Tuning a nanobody against a Theileria Sm-like protein

The target is a putative U6 snRNA-associated Sm-like protein from Theileria annulata: MENSSPSAYISSITRKPVLVKLNNGSDFTGTLASLDERMNLAMENTCEYLDGVLVKSYGDAFIRGNNGIFKLYINF

The starting binder is a nanobody (VHH) of 119 residues: QVQLQESGGGLVQAGGSLRLSCAASGSTSGIYRMGWYRQAPGKLRELVAAIYSDDDTEYADSVKGRFTISRDNAKNTVYLQMNSLKAEDTAVYYCNARAIVNNKIVQYWGQGTQVTVSS

Nothing here is measured in an experiment; the structures and the effects on binding are all computational predictions. Residues are numbered sequentially along each chain, without an antibody numbering scheme.

The site lies mostly on the target's strands. It offers positive charge at K21 and K71, negative charge at D27 and the loop residue D51, and packing surfaces at P17, L19, T29, Y49, Y73 and F76. In the starting model, the binder's CDR1 loop meets target L19, CDR2 faces the lysines and Y73, and CDR3 runs along T29, Y49 and the loop holding D51 and G52. Each trial makes one or more substitutions in the running best, which at first is the starting design.

The first trial is I100→L, and compared with the running best it computes as roughly flat for binding. In CDR3, the isoleucine rests against target F76, while the leucine leans on target T29 instead. Binder N103 also loses its hydrogen bond to the backbone of target N45. These similar hydrophobic side chains seem to trade one contact for another, and isoleucine stays.

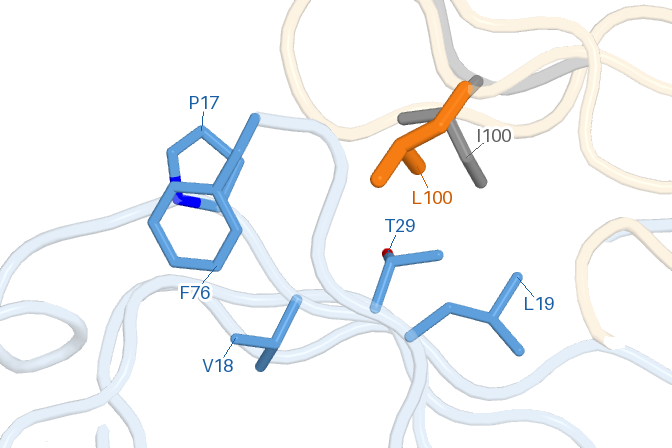
I100→L, with the old side chain in gray, the new one in orange, and target P17, V18, L19, T29 and F76 in blue. Each close-up shows one of several predicted models, with close polar atoms joined by dashes; some don't hold up in repeat predictions, and the text doesn't count them.

Carrying Y52→E/R98→E, the modelled complex appears far less stable than the running best. Binder Y52, in CDR2, lies against target K21 and Y73, while R98, in CDR3, forms a salt bridge with target D27 and a hydrogen bond to the backbone of D51. The variant has no reliable pose and is dropped. A glutamate near those aspartates could be repelled, though this trial cannot separate the substitutions.

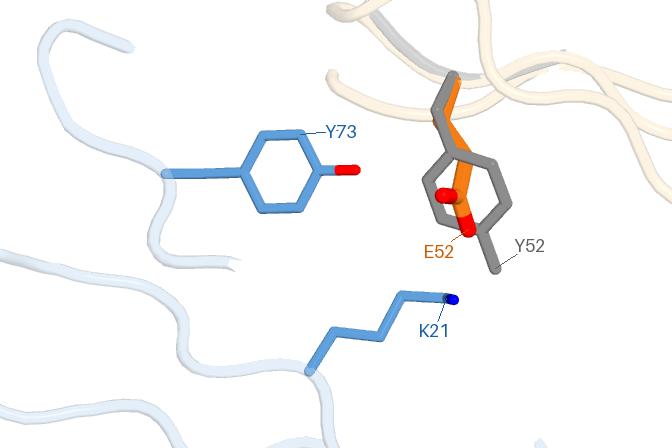
Y52→E beside target K21 and Y73, with the variant laid onto the earlier design's pose.

The Y32→D variant is predicted to have much lower affinity. This CDR1 tyrosine covers target L19, and its replacement leaves the binder without a trustworthy placement. A short, charged side chain is probably a poor partner for leucine, since it would have to shed water with nothing polar to bond to. The running best keeps Y32.

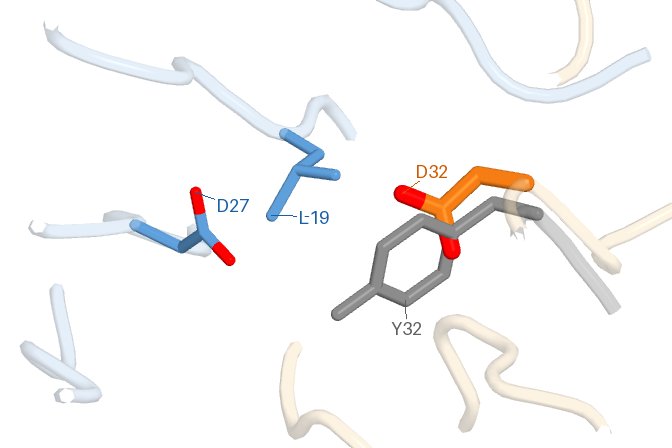
Y32→D with target L19 and D27.

If Y52→F is introduced, binding is expected to suffer. Phenylalanine keeps the ring that sits against target K21 and Y73 and lacks only the hydroxyl. That suggests a polar tip is useful near the lysine, but the tyrosine's contacts do not show why, and the variant's own are uncertain. The substitution is not kept.

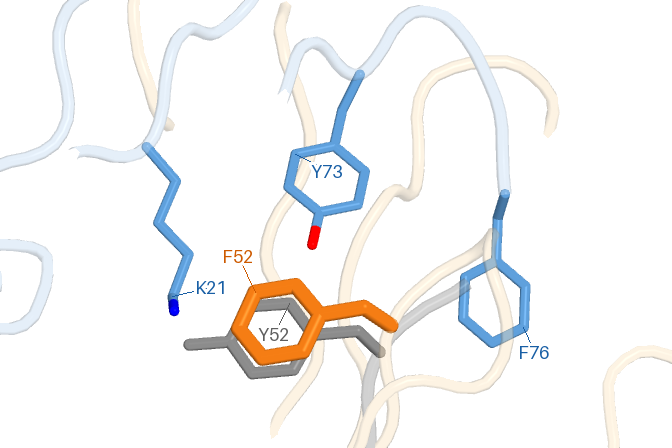
Y52→F with target K21, Y73 and F76.

Predicted affinity for the N103→D variant goes down. In CDR3, N103 hydrogen bonds through its backbone to target T29 and also bonds to the backbones of target G30 and N45. Aspartate is nearly the same shape, but its negative charge may sit badly near backbone carbonyls. No dependable pose is available to check this, and asparagine remains.

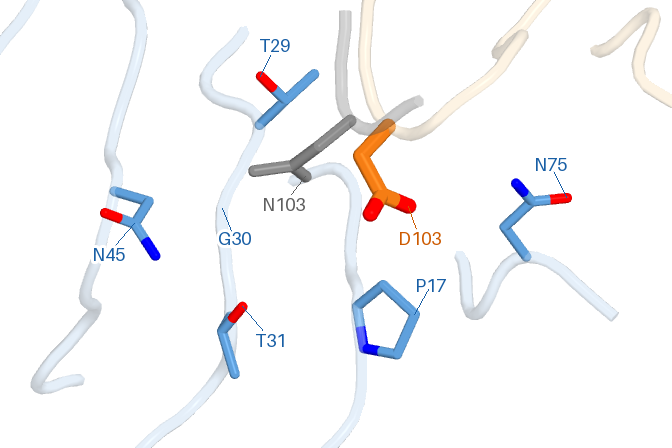
N103→D among target P17, T29, G30, T31 and N45.

In the model, D56→S/N103→S weakens binding to the target. Serine at 56 cannot reproduce the salt bridge from CDR2 to target K71, and serine at 103 may be too short to reach the target backbone as asparagine does. Either change could be responsible, and the variant's placement is unclear. Neither is carried forward.

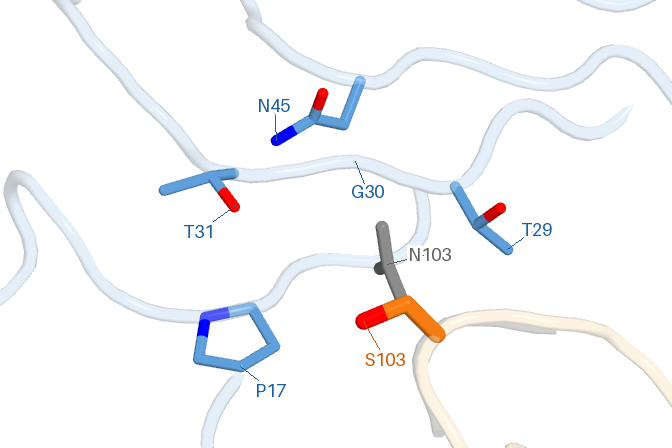
N103→S among target P17, T29, G30, T31 and N45.

Computed against the running best, I105→N is strongly negative for binding. This CDR3 isoleucine nestles against target T29, Y49 and G52, and its backbone hydrogen bonds to Y49. Asparagine is similar in size but polar, and the variant finds no convincing pose. The patch likely favors a hydrophobic side chain, so I105 stays.

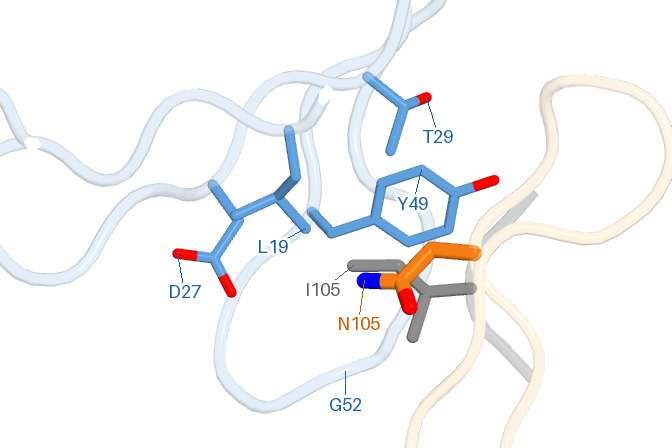
I105→N with target L19, D27, T29, Y49 and G52.

With G30→P/D54→S/I105→P, the predicted complex looks less stable than the running best. Binder G30 only grazes target F76, but D54 makes a salt bridge with target K71 and a hydrogen bond to Y73. Serine removes that charge, while proline at 105 has no backbone NH and could disturb the pairing with target Y49. With the new geometry unresolved, the loss cannot be assigned, and all three are discarded.

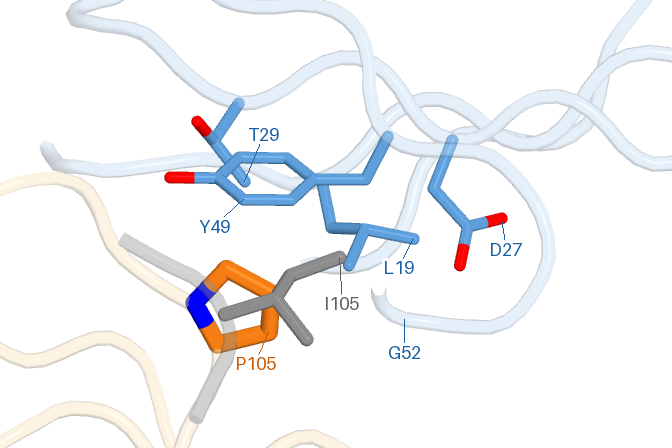
I105→P with target L19, D27, T29, Y49 and G52.

The combination S29→W/G30→F/I105→E is predicted to lower affinity sharply. Binder S29 and G30 are small CDR1 residues that just brush target F76, so large rings may crowd the loop. Glutamate at 105 also brings a charge to the spot where isoleucine meets target T29 and Y49. Both explanations are guesses without a settled pose, and the running best is unchanged.

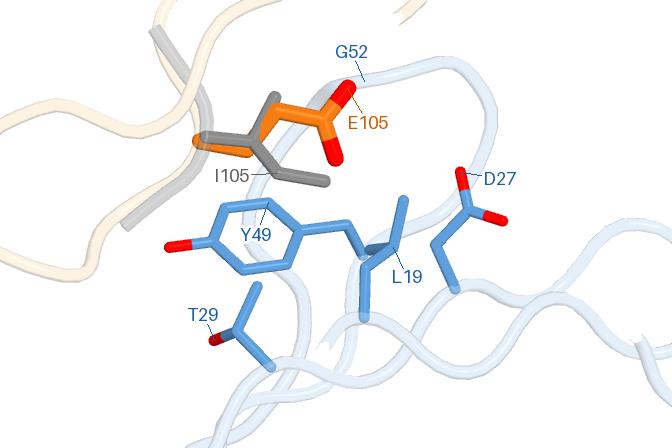
I105→E near target T29, Y49 and G52, with the variant overlaid on the earlier design's pose.

If S29→I/S53→F is introduced, the prediction is a large impairment of binding. Both serines sit at the fringe of the interface, S29 near target F76 and S53, in CDR2, near target Y73. Such faint contacts do not explain so large a loss, and the variant cannot be placed reliably. The larger hydrophobic side chains might alter the loops' shapes. The serines are retained.

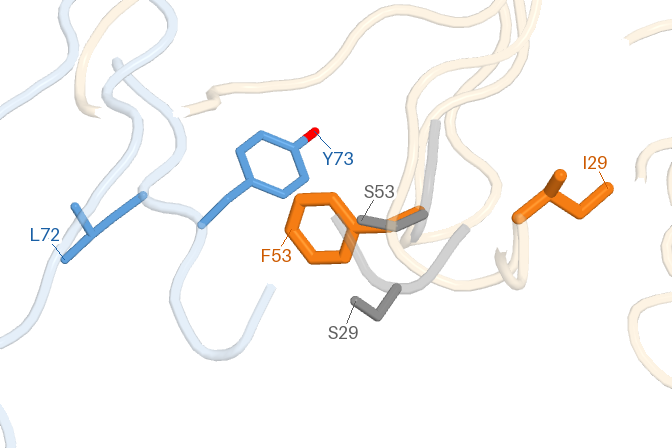
S29→I/S53→F with target L72 and Y73, the variant laid onto the earlier design's pose.

Predicted affinity for Y52→F/D54→W/D56→G falls steeply. Binder D54 and D56 each pair with target K71, and neither tryptophan nor glycine can replace that charge. Y52→F, beside target K21 and Y73, is already unfavorable alone. No clear pose emerges, but stripping acids from a loop that faces lysines plausibly adds to the cost. This variant is set aside.

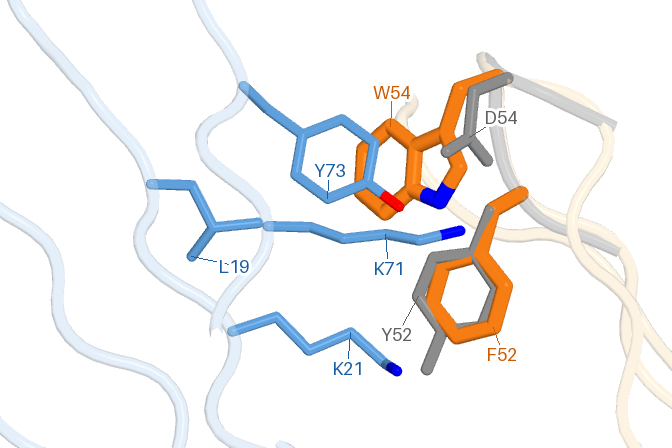
Y52→F/D54→W with target L19, K21, K71 and Y73, the variant placed in the earlier design's pose.

On its own, Y52→E is modelled to strengthen binding to the target. Where tyrosine simply rests on target K21 and Y73, glutamate keeps touching K21, forms salt bridges with K21 and K71, and hydrogen bonds to Y73. This charge matching apparently outweighs some costs: binder R33 comes close to the like-charged target K21, R98 loses its bridge to target D27, and N103 loses its bond to target N45. The earlier loss with Y52→E/R98→E now points toward the glutamate at 98. The E52 design becomes the running best.

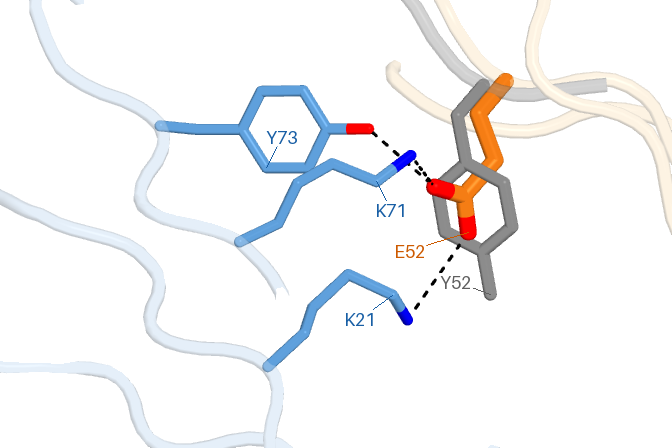
Y52→E with target K21, K71 and Y73.

Computed against that design, Y32→W/S53→T/R98→M is positive for binding. Tryptophan's larger ring keeps the contact with target L19 and spreads to K21, D27, Y73 and F76. T53, like the serine before it, hardly reaches target Y73. Methionine gives up arginine's contacts with target D51 but stays against G52, and the binder's framework residue Y37 now touches and hydrogen bonds to D51. Binder E52 shifts its packing from target K21 to Y73, and I105 leaves target G52. Broader aromatic coverage is a plausible contributor, though no substitution is isolated here. All three join the running best.

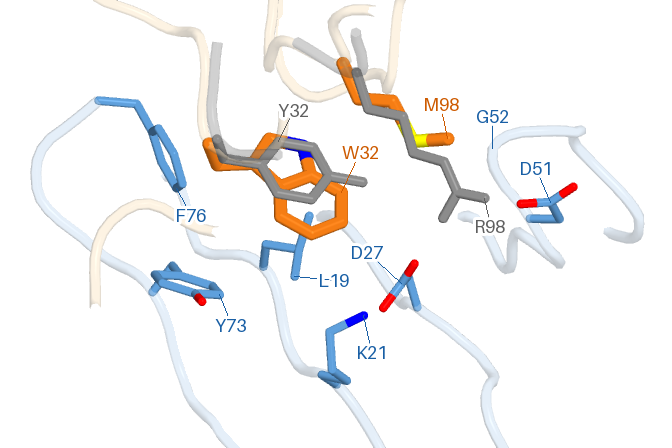
Y32→W/R98→M with target L19, K21, D27, D51, G52, Y73 and F76.

Carrying D55→G/N103→Y, the modelled complex appears more stable than the running best. N103, which by now hydrogen bonds to target T31, gives way to a ring that lies against P17 and T31, while the backbone bond to target T29 persists. Binder R33 gains a salt bridge with target D51, E52 packs against K21 again, and I100 loses a contact with target L19. Aromatic rings often sit well on proline, which may explain the gain. Position 55 has no lasting target contact before or after, but glycine could help by letting CDR2 bend differently. Both substitutions are carried forward.

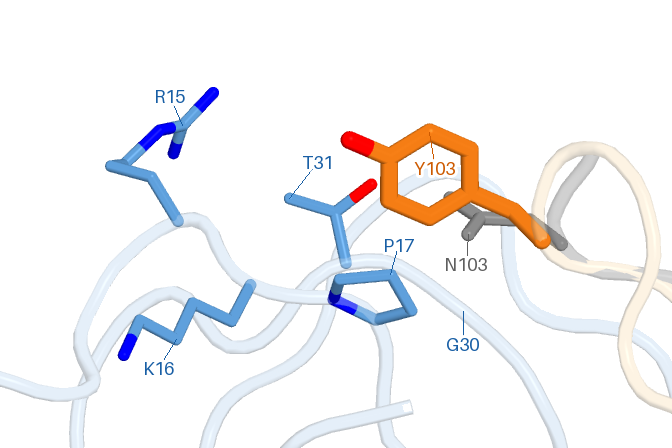
N103→Y with target R15, K16, P17, G30 and T31.

The W32→F/M98→R/Y103→N variant is predicted to have lower affinity. In the running best, W32 covers target L19 and K21, whereas phenylalanine reaches only L19. Asparagine at 103 keeps target P17 and the backbone bond to T29 but loses T31. Arginine at 98 regains target D51 as binder R33 and Y37 lose it, which hints at competition for the same aspartate. New contacts from I100 to target L19 and from I105 to target D27 do not seem to compensate, and the variant is dropped.

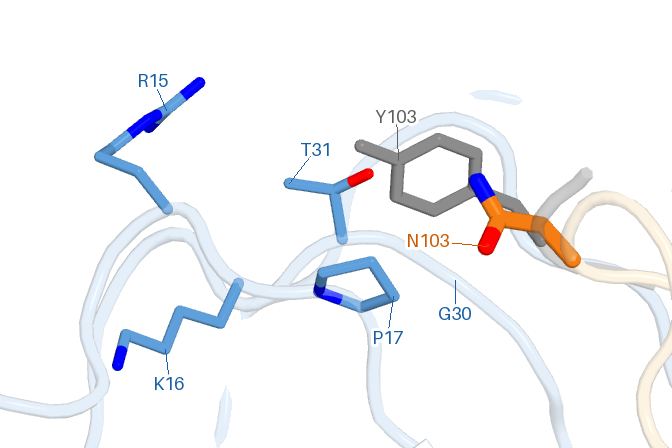
Y103→N with target R15, K16, P17, G30 and T31.

If R33→G/T53→D/D56→E is introduced, binding is expected to be much weaker. Glycine removes the CDR1 side chain that pairs with target D51. Aspartate adds a charge at the edge of target Y73, and glutamate lengthens an acid that already reaches target K71. The lost arginine is a reasonable suspect, but the pose is too uncertain to tell these effects apart. None is kept.

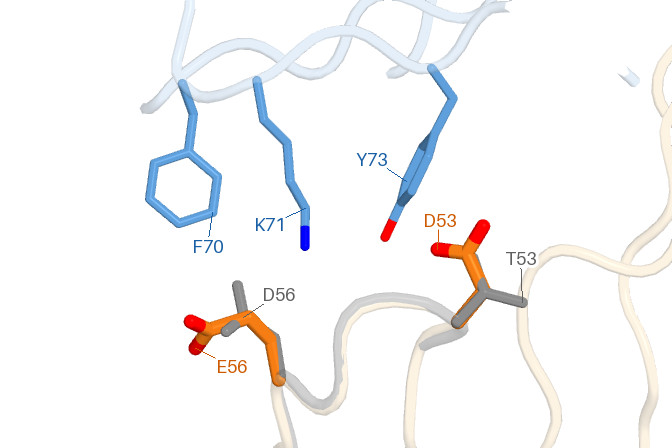
T53→D/D56→E with target F70, K71 and Y73, the variant overlaid on the earlier design's pose.

Predicted affinity for R33→K/T53→Y/Y103→F drops a long way. Lysine keeps the positive charge at 33, yet it sits near target K21 instead of bridging to D51. Y53 gains packing against target Y73 while binder E52 loses it, and Y37 no longer rests on target D51. F103 holds target P17 and the backbone bond to T29 but lets go of T31. Exchanging attraction for repulsion at 33 may matter, although the substitutions are not tested separately. The running best stands.

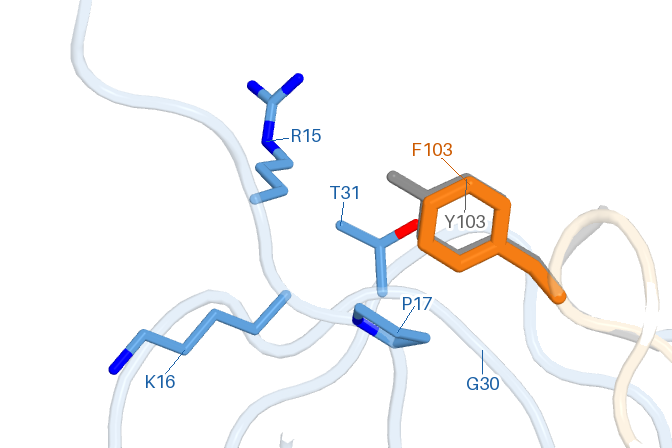
Y103→F with target R15, K16, P17, G30 and T31.

The best design overall carries Y32→W/Y52→E/S53→T/D55→G/R98→M/N103→Y: QVQLQESGGGLVQAGGSLRLSCAASGSTSGIWRMGWYRQAPGKLRELVAAIETDGDTEYADSVKGRFTISRDNAKNTVYLQMNSLKAEDTAVYYCNAMAIVNYKIVQYWGQGTQVTVSS

It is predicted to bind far better than the starting nanobody, and its interface is modelled with confidence.

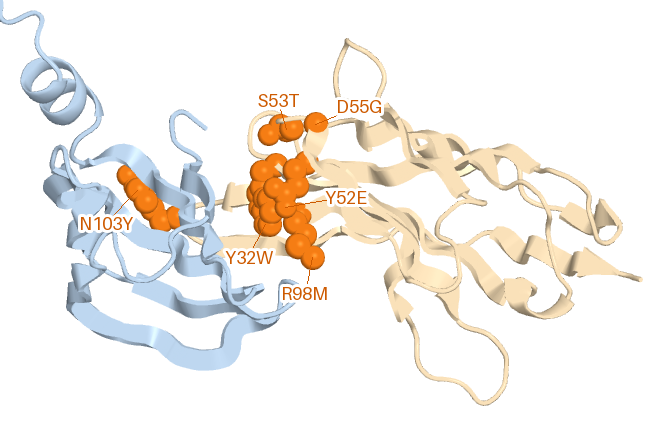
The final complex, with the target in pale blue, the binder in pale orange, and side chains that differ from the start as orange spheres.

For this target, the predictions favor an acidic CDR2, with E52 bridging target K21 and K71, and D54 and D56 also pairing with K71. Glutamate at 52 is the only gain shown by a single substitution. In CDR1 they favor a large aromatic at 32 over target L19, and arginine at 33 to share target D51 with framework Y37. In CDR3 they favor hydrophobic I105 against target T29 and Y49 and, within the combinations tried, neutral methionine at 98 and tyrosine at 103 over target P17 and T31. Position 100 accepts isoleucine or leucine, and the untested Q107 hydrogen bonds to the backbone of target G52.

The predictions argue against acids at 32 and 103, and probably at 98, as well as phenylalanine at 52 and polar side chains at 105. With less certainty, because these changes come only in groups, they also discourage bulky residues at binder positions 29, 30 and 53, proline at 105, and replacing R33, D54 or D56.